# An antibody Fv against prostate and testis expressed protein 2

The target is prostate and testis expressed protein 2 from Metatheria, possibly a single domain of it.

Target sequence: MDKMFLLGLSLFCLLQGGEPKLGKRTKEIVCSTCEIFKKGSCLEGEGACITKVYKGCRSQSFYTYSKEIEGWGYTHAKLECVEKCGEPVVFHPWYRLVNICCSNKNQCNMGYSLA

Starting Fv, with heavy chain (HC) and light chain (LC) each numbered sequentially: VH: EVQLVESGGGLVQPGGSLRLSCAASGFTFSKSWMSWVRQAPGKGPEWVANIFPKGKKTHYVDSVKGRFTISRDNAKNSLYLQMNSLRAEDTAVYYCAREKVPSGAFDYWGQGTLVTVSS VL: DIQMTQSPSSLSASVGDRVTVTCRASEFIFLFLNWYQQKPGKAPKVLIYAASRLQSGVPSRFSGSGSGTDFTLTISSLQPEDFATYYCQQDLRFPYTFGQGTKLEIK

Folding the sequences together gives this model.
Amino acid sequence: MDKMFLLGLSLFCLLQGGEPKLGKRTKEIVCSTCEIFKKGSCLEGEGACITKVYKGCRSQSFYTYSKEIEGWGYTHAKLECVEKCGEPVVFHPWYRLVNICCSNKNQCNMGYSLA
Amino acid sequence: EVQLVESGGGLVQPGGSLRLSCAASGFTFSKSWMSWVRQAPGKGPEWVANIFPKGKKTHYVDSVKGRFTISRDNAKNSLYLQMNSLRAEDTAVYYCAREKVPSGAFDYWGQGTLVTVSS
Amino acid sequence: DIQMTQSPSSLSASVGDRVTVTCRASEFIFLFLNWYQQKPGKAPKVLIYAASRLQSGVPSRFSGSGSGTDFTLTISSLQPEDFATYYCQQDLRFPYTFGQGTKLEIK
């Protein structure tokens, strides 16, 4: 909600030595946090964090090698606030990460599991 | 510079056998997933097999299972493909390829070696 | 097996044209799609990996987009050296599979 910045804006103006940037507001967004998000729910580490809209929320999906399925299988996602989204896909020898970021609404990162 | 050099191709009769070799240099071979990819005349590439860095895990396209064996010798920086019970449809240029670690994309390919299976 | 279907099979274009090639996977492959260029007598060369990531040394006129099942390779301003055959390939599940190719010819 845009009104969450009102207190921060007032303090920011005072700290800038009386040269306020009228109308300058940095929107905040609430992101979901979760260490193990699977099947639409958080199994471990459920919470929330506040960050700026220009930084955003992230859903980081984990894919691991599986001989059983003969490929790379989705296991879970990590939900978090981020400074930057990072690379869309990150490859490791035994796992892959898919990073999806959003800032369009509060807790948007809960809805971006691709598996 | 990364180099992959295939050898061992040639003309063989149906039911015969051939062993392809690939000499690797310019990278840490023992840490790379390696593949064989073939391309029949006038057709697109077909992935044939791959092998994990330590050699314990292999995967094959169904059409070659039981006939082809991929192997590696990390001490010699070499990749191999033993091809048995060859068929006319195995006729192709065979490429040694490095998987872009950690990816299944093939970022380096050799020049290829031609295998022709005909009477 | 995941089948990869490319469209069109061939196209003709002029230098300077914007060209698009499409690739459809028979299953959801997320972002695990690669694009290759192949010229006659040579091995394929990777252009794009992870659907949209440009391989080092590849000109920025090449770009990839899409996710899930539908993917596009775009050449923003065609150059003489871009006349080749282009292949998509999925690397989510074994066997890794290629599309049948799109041949780009000079008009």
């Amino acid at each position: 909600m845009d009104k969450m910045f009102l207190l921060g804006l007032s303090l920011f103006c005072l700290l800038q030595g009386g040269e306020p940037k009228l109308g300058k507001r940095t929107k905040e967004i609430v992101c979901s946090t979760c260490e193990i998000f699977k099947k639409g729910s958080c199994l471990e580490g459920e919470g929330a964090c506040i960050t700026k809209v220009y930084k955003g929320c992230r859903s980081q999906s984990f894919y691991t090698y599986s001989k059983e399925i003969e490929g790379w299988g989705y296991t879970h996602a990590k939900l978090e606030c981020v400074e930057k989204c990072g690379e869309p896909v990150v490859f490791h020898p035994w796992y892959r990460l898919v990073n999806i970021c959003c800032s369009n609404k509060n807790q948007c990162n809960m809805g971006y599991s691709l598996a | 510079e990364v180099q992959l050099v295939e050898s061992g191709g040639g003309l063989v009769q149906p039911g015969g056998s051939l062993r392809l070799s690939c000499a690797a240099s310019g990278f840490t071979f023992s840490k790379s997933w390696m593949s064989w990819v073939r391309q029949a005349p006038g057709k697109g590439p077909e992935w044939v097999a791959n092998i994990f860095p330590k050699g314990k895990k292999t995967h094959y396209v169904d059409s070659v299972k039981g006939r082809f064996t991929i192997s590696r010798d990390n001490a010699k920086n070499s990749l191999y493909l033993q091809m048995n019970s060859l068929r006319a449809e195995d006729t192709a240029v065979y490429y040694c390829a490095r998987e872009k670690v950690p990816s299944g994309a093939f970022d380096y390919w050799g020049q290829g070696t031609l295998v022709t299976v005909s009477s | 097996d995941i089948q990869m279907t490319q469209s069109p099979s061939s196209l003709s274009a002029s230098v300077g044209d914007r060209v698009t090639v499409t690739c459809r996977a028979s299953e959801f492959i997320f972002l695990f799609l690669n694009w290759y260029q192949q010229k006659p007598g040579k091995a394929p060369k990777v252009l794009i990996y992870a659907a949209s990531r440009l391989q080092s040394g590849v000109p920025s006129r090449f770009s990839g987009s899409g996710s899930g099942t539908d993917f596009t390779l775009t050449i923003s301003s065609l150059q003489p050296e871009d006349f080749a055959t282009y292949y998509c390939q999925q690397d989510l599940r074994f066997p890794y599979t290629f599309g049948q190719g799109t041949k780009l010819e000079i008009k």

All structures and binding outcomes here are computed predictions, with no affinity measurements behind them.

## The CDR3 loops

The first candidate has serine in place of LC Asp91, in CDR3, and is predicted to bind far worse than its parent, the starting design. The aspartate forms a salt bridge with target Arg96 and hydrogen-bonds to it through the backbone. Serine has no charge, and the candidate cannot be placed reliably on the target, suggesting that this parent depends on the charge pair.

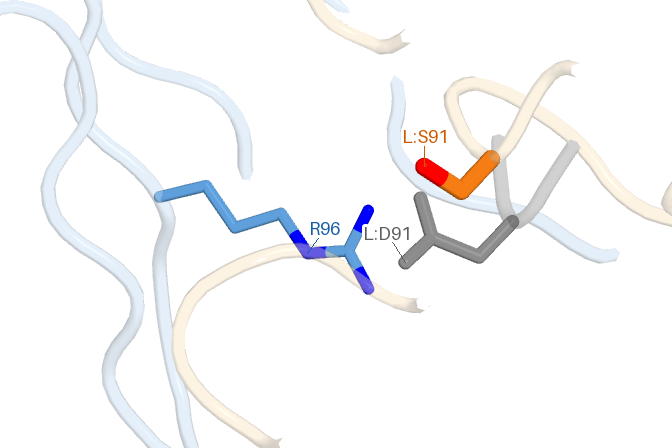
Serine in place of LC Asp91 near target Arg96, with the old side chain gray, the new one orange and the target blue. Only one of the repeated predictions is pictured each time, with dashes for its possible hydrogen bonds; only those that persist from model to model count as bonds in the text.

Glycine in place of HC Ser103, in CDR3, together with threonine in place of LC Asp91, gives a large predicted loss. Ser103 lies against target Phe91 in the parent, so the edits remove both that side chain and the charge facing Arg96. No dependable binding mode emerges, and the two effects cannot be separated.

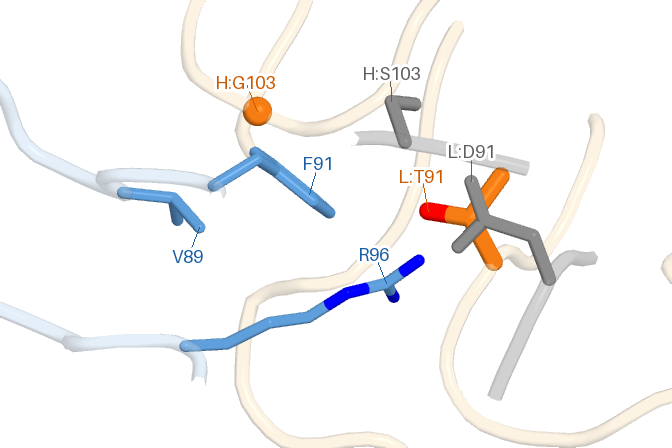
Glycine in place of HC Ser103 and threonine in place of LC Asp91, with target Val89, Phe91 and Arg96.

With aspartate in place of HC Ser103, predicted affinity is much lower. The candidate's position is uncertain, but a carboxylate is costly to strip of water and probably suits the ring of target Phe91 poorly.

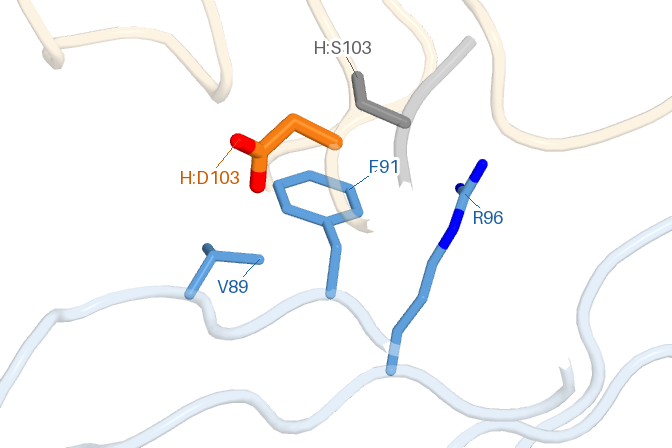
Aspartate in place of HC Ser103, laid onto the parent's pose, with target Val89, Phe91 and Arg96.

Arginine in place of HC Asp107, at the base of CDR3, ranks higher. Neither residue makes steady contact with the target, so contacts do not explain the gain, although reversing the charge might influence the loop's shape. This candidate becomes the parent.

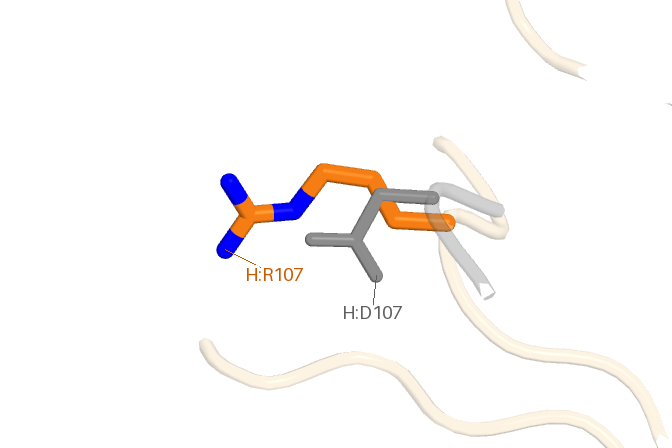
Arginine in place of HC Asp107, with no target residue close enough to draw.

Isoleucine in place of HC Pro102, in CDR3, is expected to hurt. The proline nestles against target Trp72, His92 and Pro93, and its backbone hydrogen-bonds to Arg96. Isoleucine only grazes target Phe91, and HC Ser103 also loses its backbone bond to Arg96. New contacts from LC Phe94 to target Tyr65 and from LC Tyr96 to Arg96 evidently do not compensate.

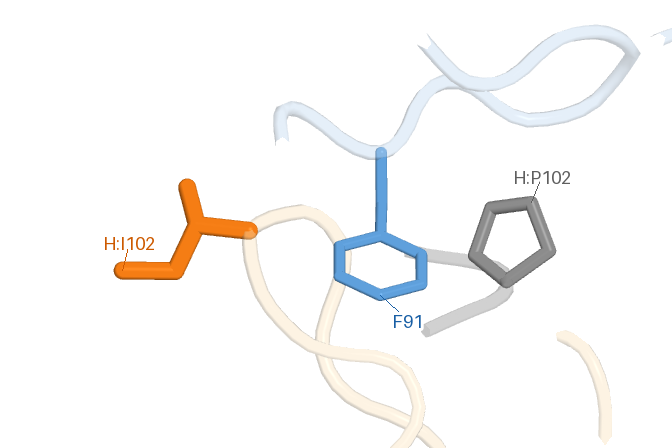
Isoleucine in place of HC Pro102 near target Phe91, with the parent laid onto the new pose.

Serine in place of HC Pro102 ranks far lower, leaving the complex without a trustworthy model. Since neither a hydrophobic nor a small polar residue substitutes, proline's ring probably supplies both a close fit and a restrained backbone.

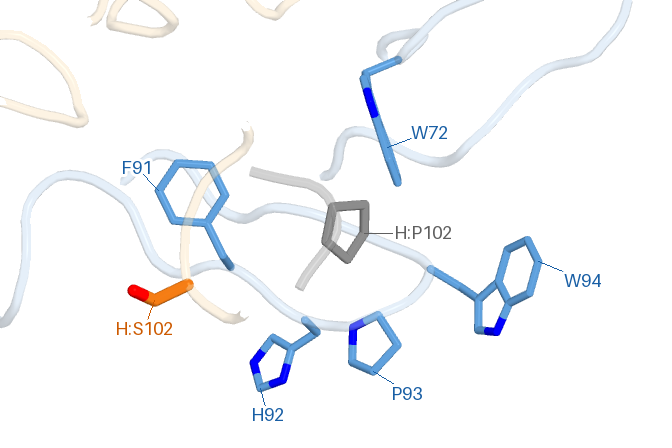
Serine in place of HC Pro102, laid onto the parent's pose, with target Trp72, Phe91, His92, Pro93 and Trp94.

## The light-chain loops

Tyrosine in place of LC Phe30, in CDR1, combined with histidine in place of LC Asp91, is predicted to bind much worse. The parent's Phe30 rests on target Tyr63 and Leu114. One edit adds a hydroxyl at this hydrophobic contact, while the other removes the acid facing Arg96. The pose is unresolved, and either edit could be responsible.

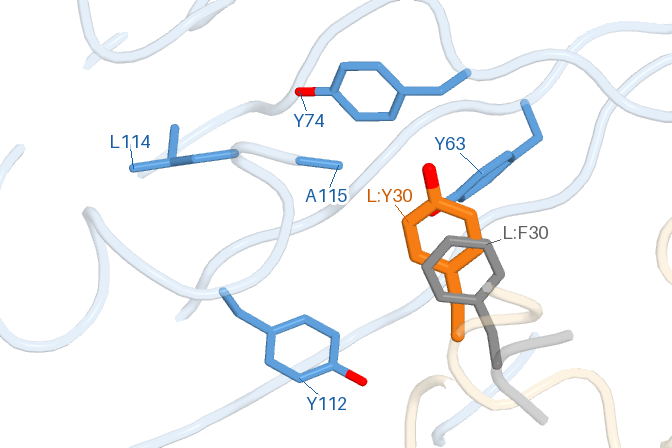
Tyrosine in place of LC Phe30, with target Tyr63, Tyr74, Tyr112, Leu114 and Ala115.

Tryptophan in place of LC Asp91 brings a large predicted loss, with no reliable placement on the target. The indole cannot reproduce the salt bridge and may also crowd target Arg96.

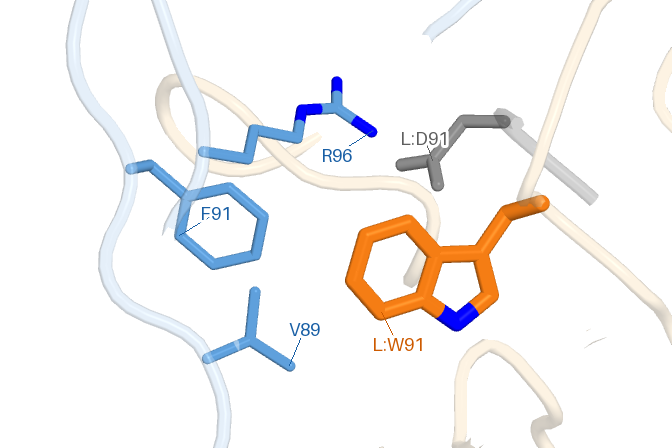
Tryptophan in place of LC Asp91, with target Val89, Phe91 and Arg96.

For isoleucine in place of LC Phe94, in CDR3, predicted affinity is lower. The backbone hydrogen bond and contact with target Glu70 survive, but the contact with Gly71 passes to LC Arg93. Elsewhere, HC His59 loses its packing against target Tyr65, and hydrogen bonds from HC Ser103 to Arg96 and LC Tyr96 to Trp72 disappear. A flat ring seems to seat the Fv on this strand better than a branched chain does.

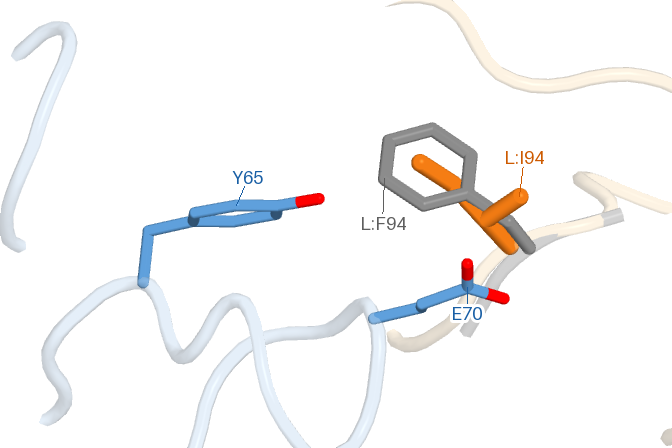
Isoleucine in place of LC Phe94 near target Tyr65 and Glu70, with the parent laid onto the new pose.

Isoleucine in place of LC Arg53, in CDR2, yields a predicted gain. It trades a salt bridge with target Glu87 for hydrophobic contact with Pro88 and Val89. LC Leu31 also gains contact with target Val98, and LC Phe94 with Trp72. Meanwhile HC Pro102 leaves target Pro93, LC Ala50 leaves Phe91, and HC Ser103 loses its bond to Arg96. Covering nonpolar surface is plausibly worth more here than an ion pair competing with water. Ile53 joins Arg107 in the parent.

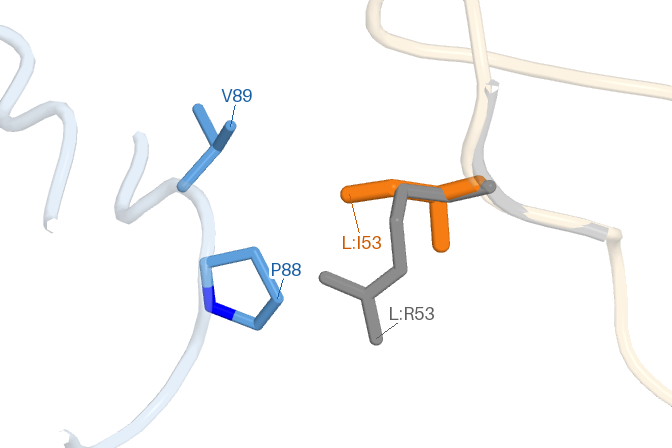
Isoleucine in place of LC Arg53 near target Pro88 and Val89, with the parent laid onto the new pose.

Threonine in place of HC Val101, in CDR3, with arginine in place of LC Ile53, ranks lower. Threonine, like valine, only brushes target Phe91. Arginine recovers the Glu87 salt bridge but gives up Pro88 and Val89, while HC Pro102 regains target Pro93 and LC Phe94 loses Trp72. This agrees with a preference for isoleucine at LC 53, though threonine may contribute to the loss.

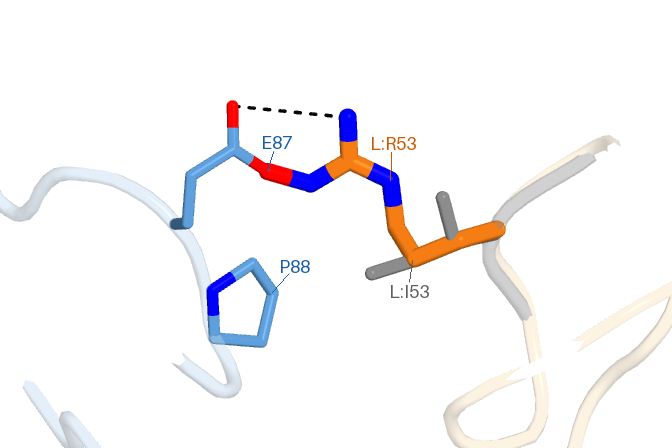
Arginine in place of LC Ile53 near target Glu87 and Pro88, with the parent laid onto the new pose.

## The loops around target Trp72 and Arg96

Valine in place of HC Lys57, in CDR2, together with serine in place of LC Asp91, is predicted to bind better. The lysine lies along target Trp94, whereas valine makes only glancing contact with it and Tyr65. Serine gives up the salt bridge to Arg96 but keeps the backbone hydrogen bond. HC CDR3 engages more closely: Val101 meets target Phe91, and Pro102 gains contact with Pro93 and a backbone bond to Arg96.

The same serine fared very badly in the starting design, so the need for a salt bridge appears to depend on the surrounding sequence. Backbone bonds may now be enough to hold Arg96. Neither edit can take the credit alone, and both are carried forward.

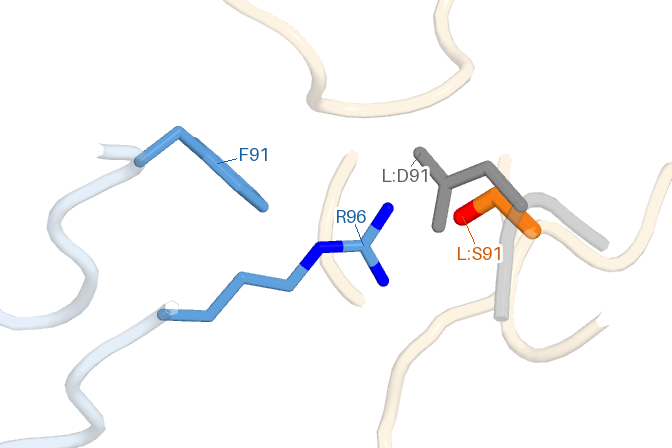
Serine in place of LC Asp91, with target Phe91 and Arg96.

Lysine in place of LC Arg93, in CDR3, leaves predicted affinity about the same. Arginine rests on target Gly71, while lysine skims Ile69, Glu70 and Gly71, and HC Val57 settles against target Tyr65. Either long, basic side chain seems acceptable, and the parent keeps arginine.

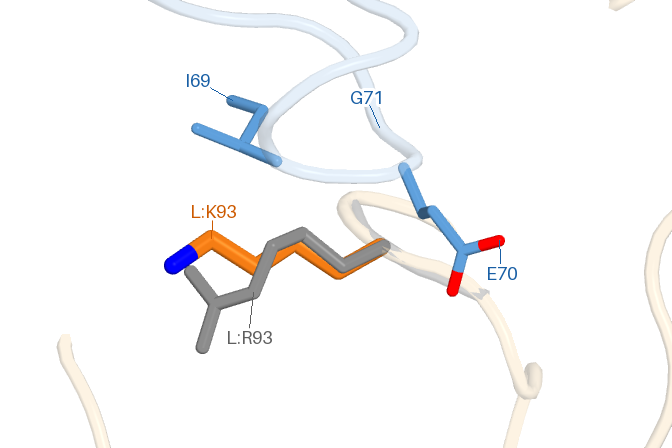
Lysine in place of LC Arg93, with target Ile69, Glu70 and Gly71.

Serine in place of HC Pro102, now in this parent, produces a large predicted loss. Proline's contacts with target Trp72, His92, Pro93 and Arg96 give way to a light touch on Phe91. HC Val101 and Ser103 both lose Phe91, and Ser103 loses its backbone bond to Arg96, despite a new salt bridge from HC Glu99 to that arginine. These losses on both sides support the idea that proline organizes the loop.

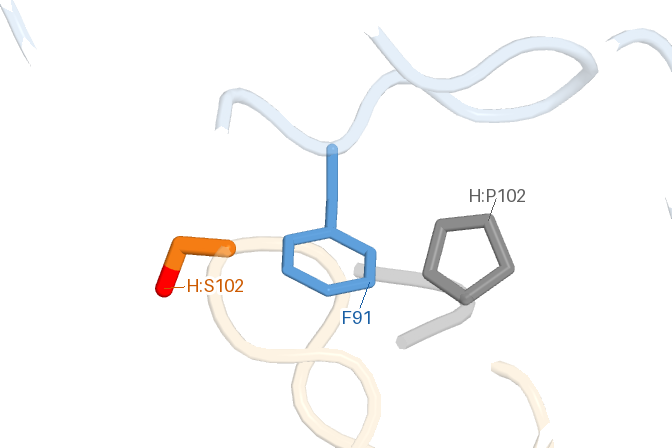
Serine in place of HC Pro102 near target Phe91, with the parent laid onto the new pose.

Tyrosine in place of LC Phe32, in CDR1, with isoleucine in place of LC Leu92, in CDR3, ranks far lower. Phe32 fits among target Tyr63, Phe91 and Arg96, while Leu92 lies against Trp72 and forms a backbone hydrogen bond with it. An added hydroxyl or branching nearer the backbone could disturb these fits, but the candidate has no dependable pose, and neither edit is tested alone.

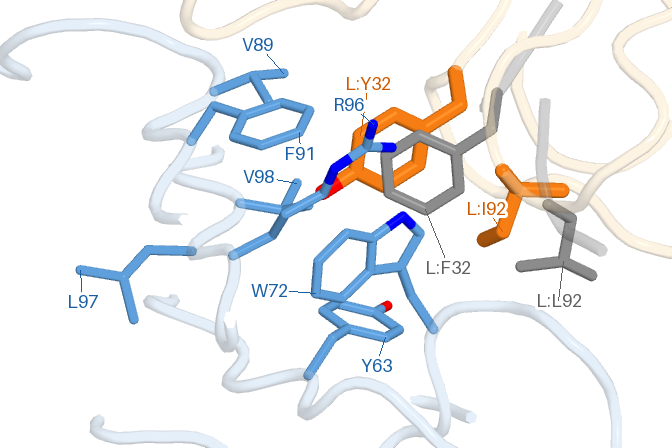
Tyrosine in place of LC Phe32 and isoleucine in place of LC Leu92, with target Tyr63, Trp72, Val89, Phe91, Arg96, Leu97 and Val98.

## What the target wants

The best design carries HC Val57 and Arg107 with LC Ile53 and Ser91. It is predicted to bind far better than the starting design, and its interface is modelled with confidence.

Final sequence: VH: EVQLVESGGGLVQPGGSLRLSCAASGFTFSKSWMSWVRQAPGKGPEWVANIFPKGKVTHYVDSVKGRFTISRDNAKNSLYLQMNSLRAEDTAVYYCAREKVPSGAFRYWGQGTLVTVSS VL: DIQMTQSPSSLSASVGDRVTVTCRASEFIFLFLNWYQQKPGKAPKVLIYAASILQSGVPSRFSGSGSGTDFTLTISSLQPEDFATYYCQQSLRFPYTFGQGTKLEIK

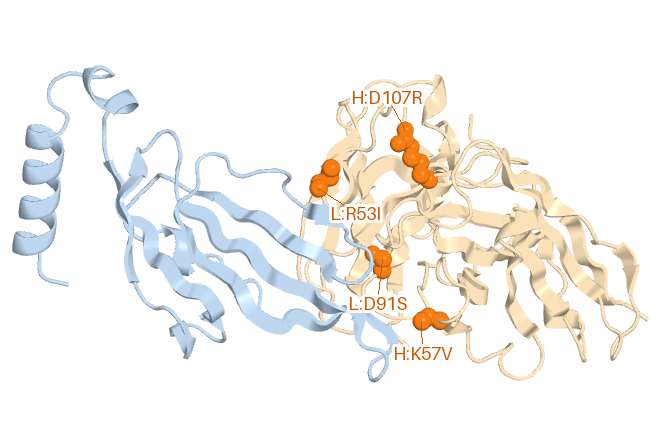
The whole final complex, with the target pale blue, the binder pale orange and the side chains that differ from the start as orange spheres.

The predictions favor a largely nonpolar surface secured by backbone hydrogen bonds. Proline at HC 102 is the clearest preference, fitting target Trp72, His92 and Pro93, with a small, neutral serine at HC 103 beside Phe91. The backbones of both, along with that of LC 91, hold target Arg96. Aspartate at LC 91 appears important in the earlier parents, and serine is favored only alongside the other retained edits.

On the light chain, the predictions favor isoleucine at 53 over target Pro88 and Val89, and phenylalanine at 94 along the Glu70 strand. LC Phe30 and Phe32 against target Tyr63, and LC Leu92 against Trp72, are worth keeping, although they were changed only in paired edits. HC Phe52 and His59 cover target Tyr65 but remain untested. Arginine is favored over aspartate at HC 107 without steady contact, and LC 93 accepts arginine or lysine.

The predictions argue against replacing HC Pro102, putting an acid at HC 103 or a bulky ring at LC 91, and keeping the salt bridge to target Glu87 at the expense of the hydrophobic contact beside it.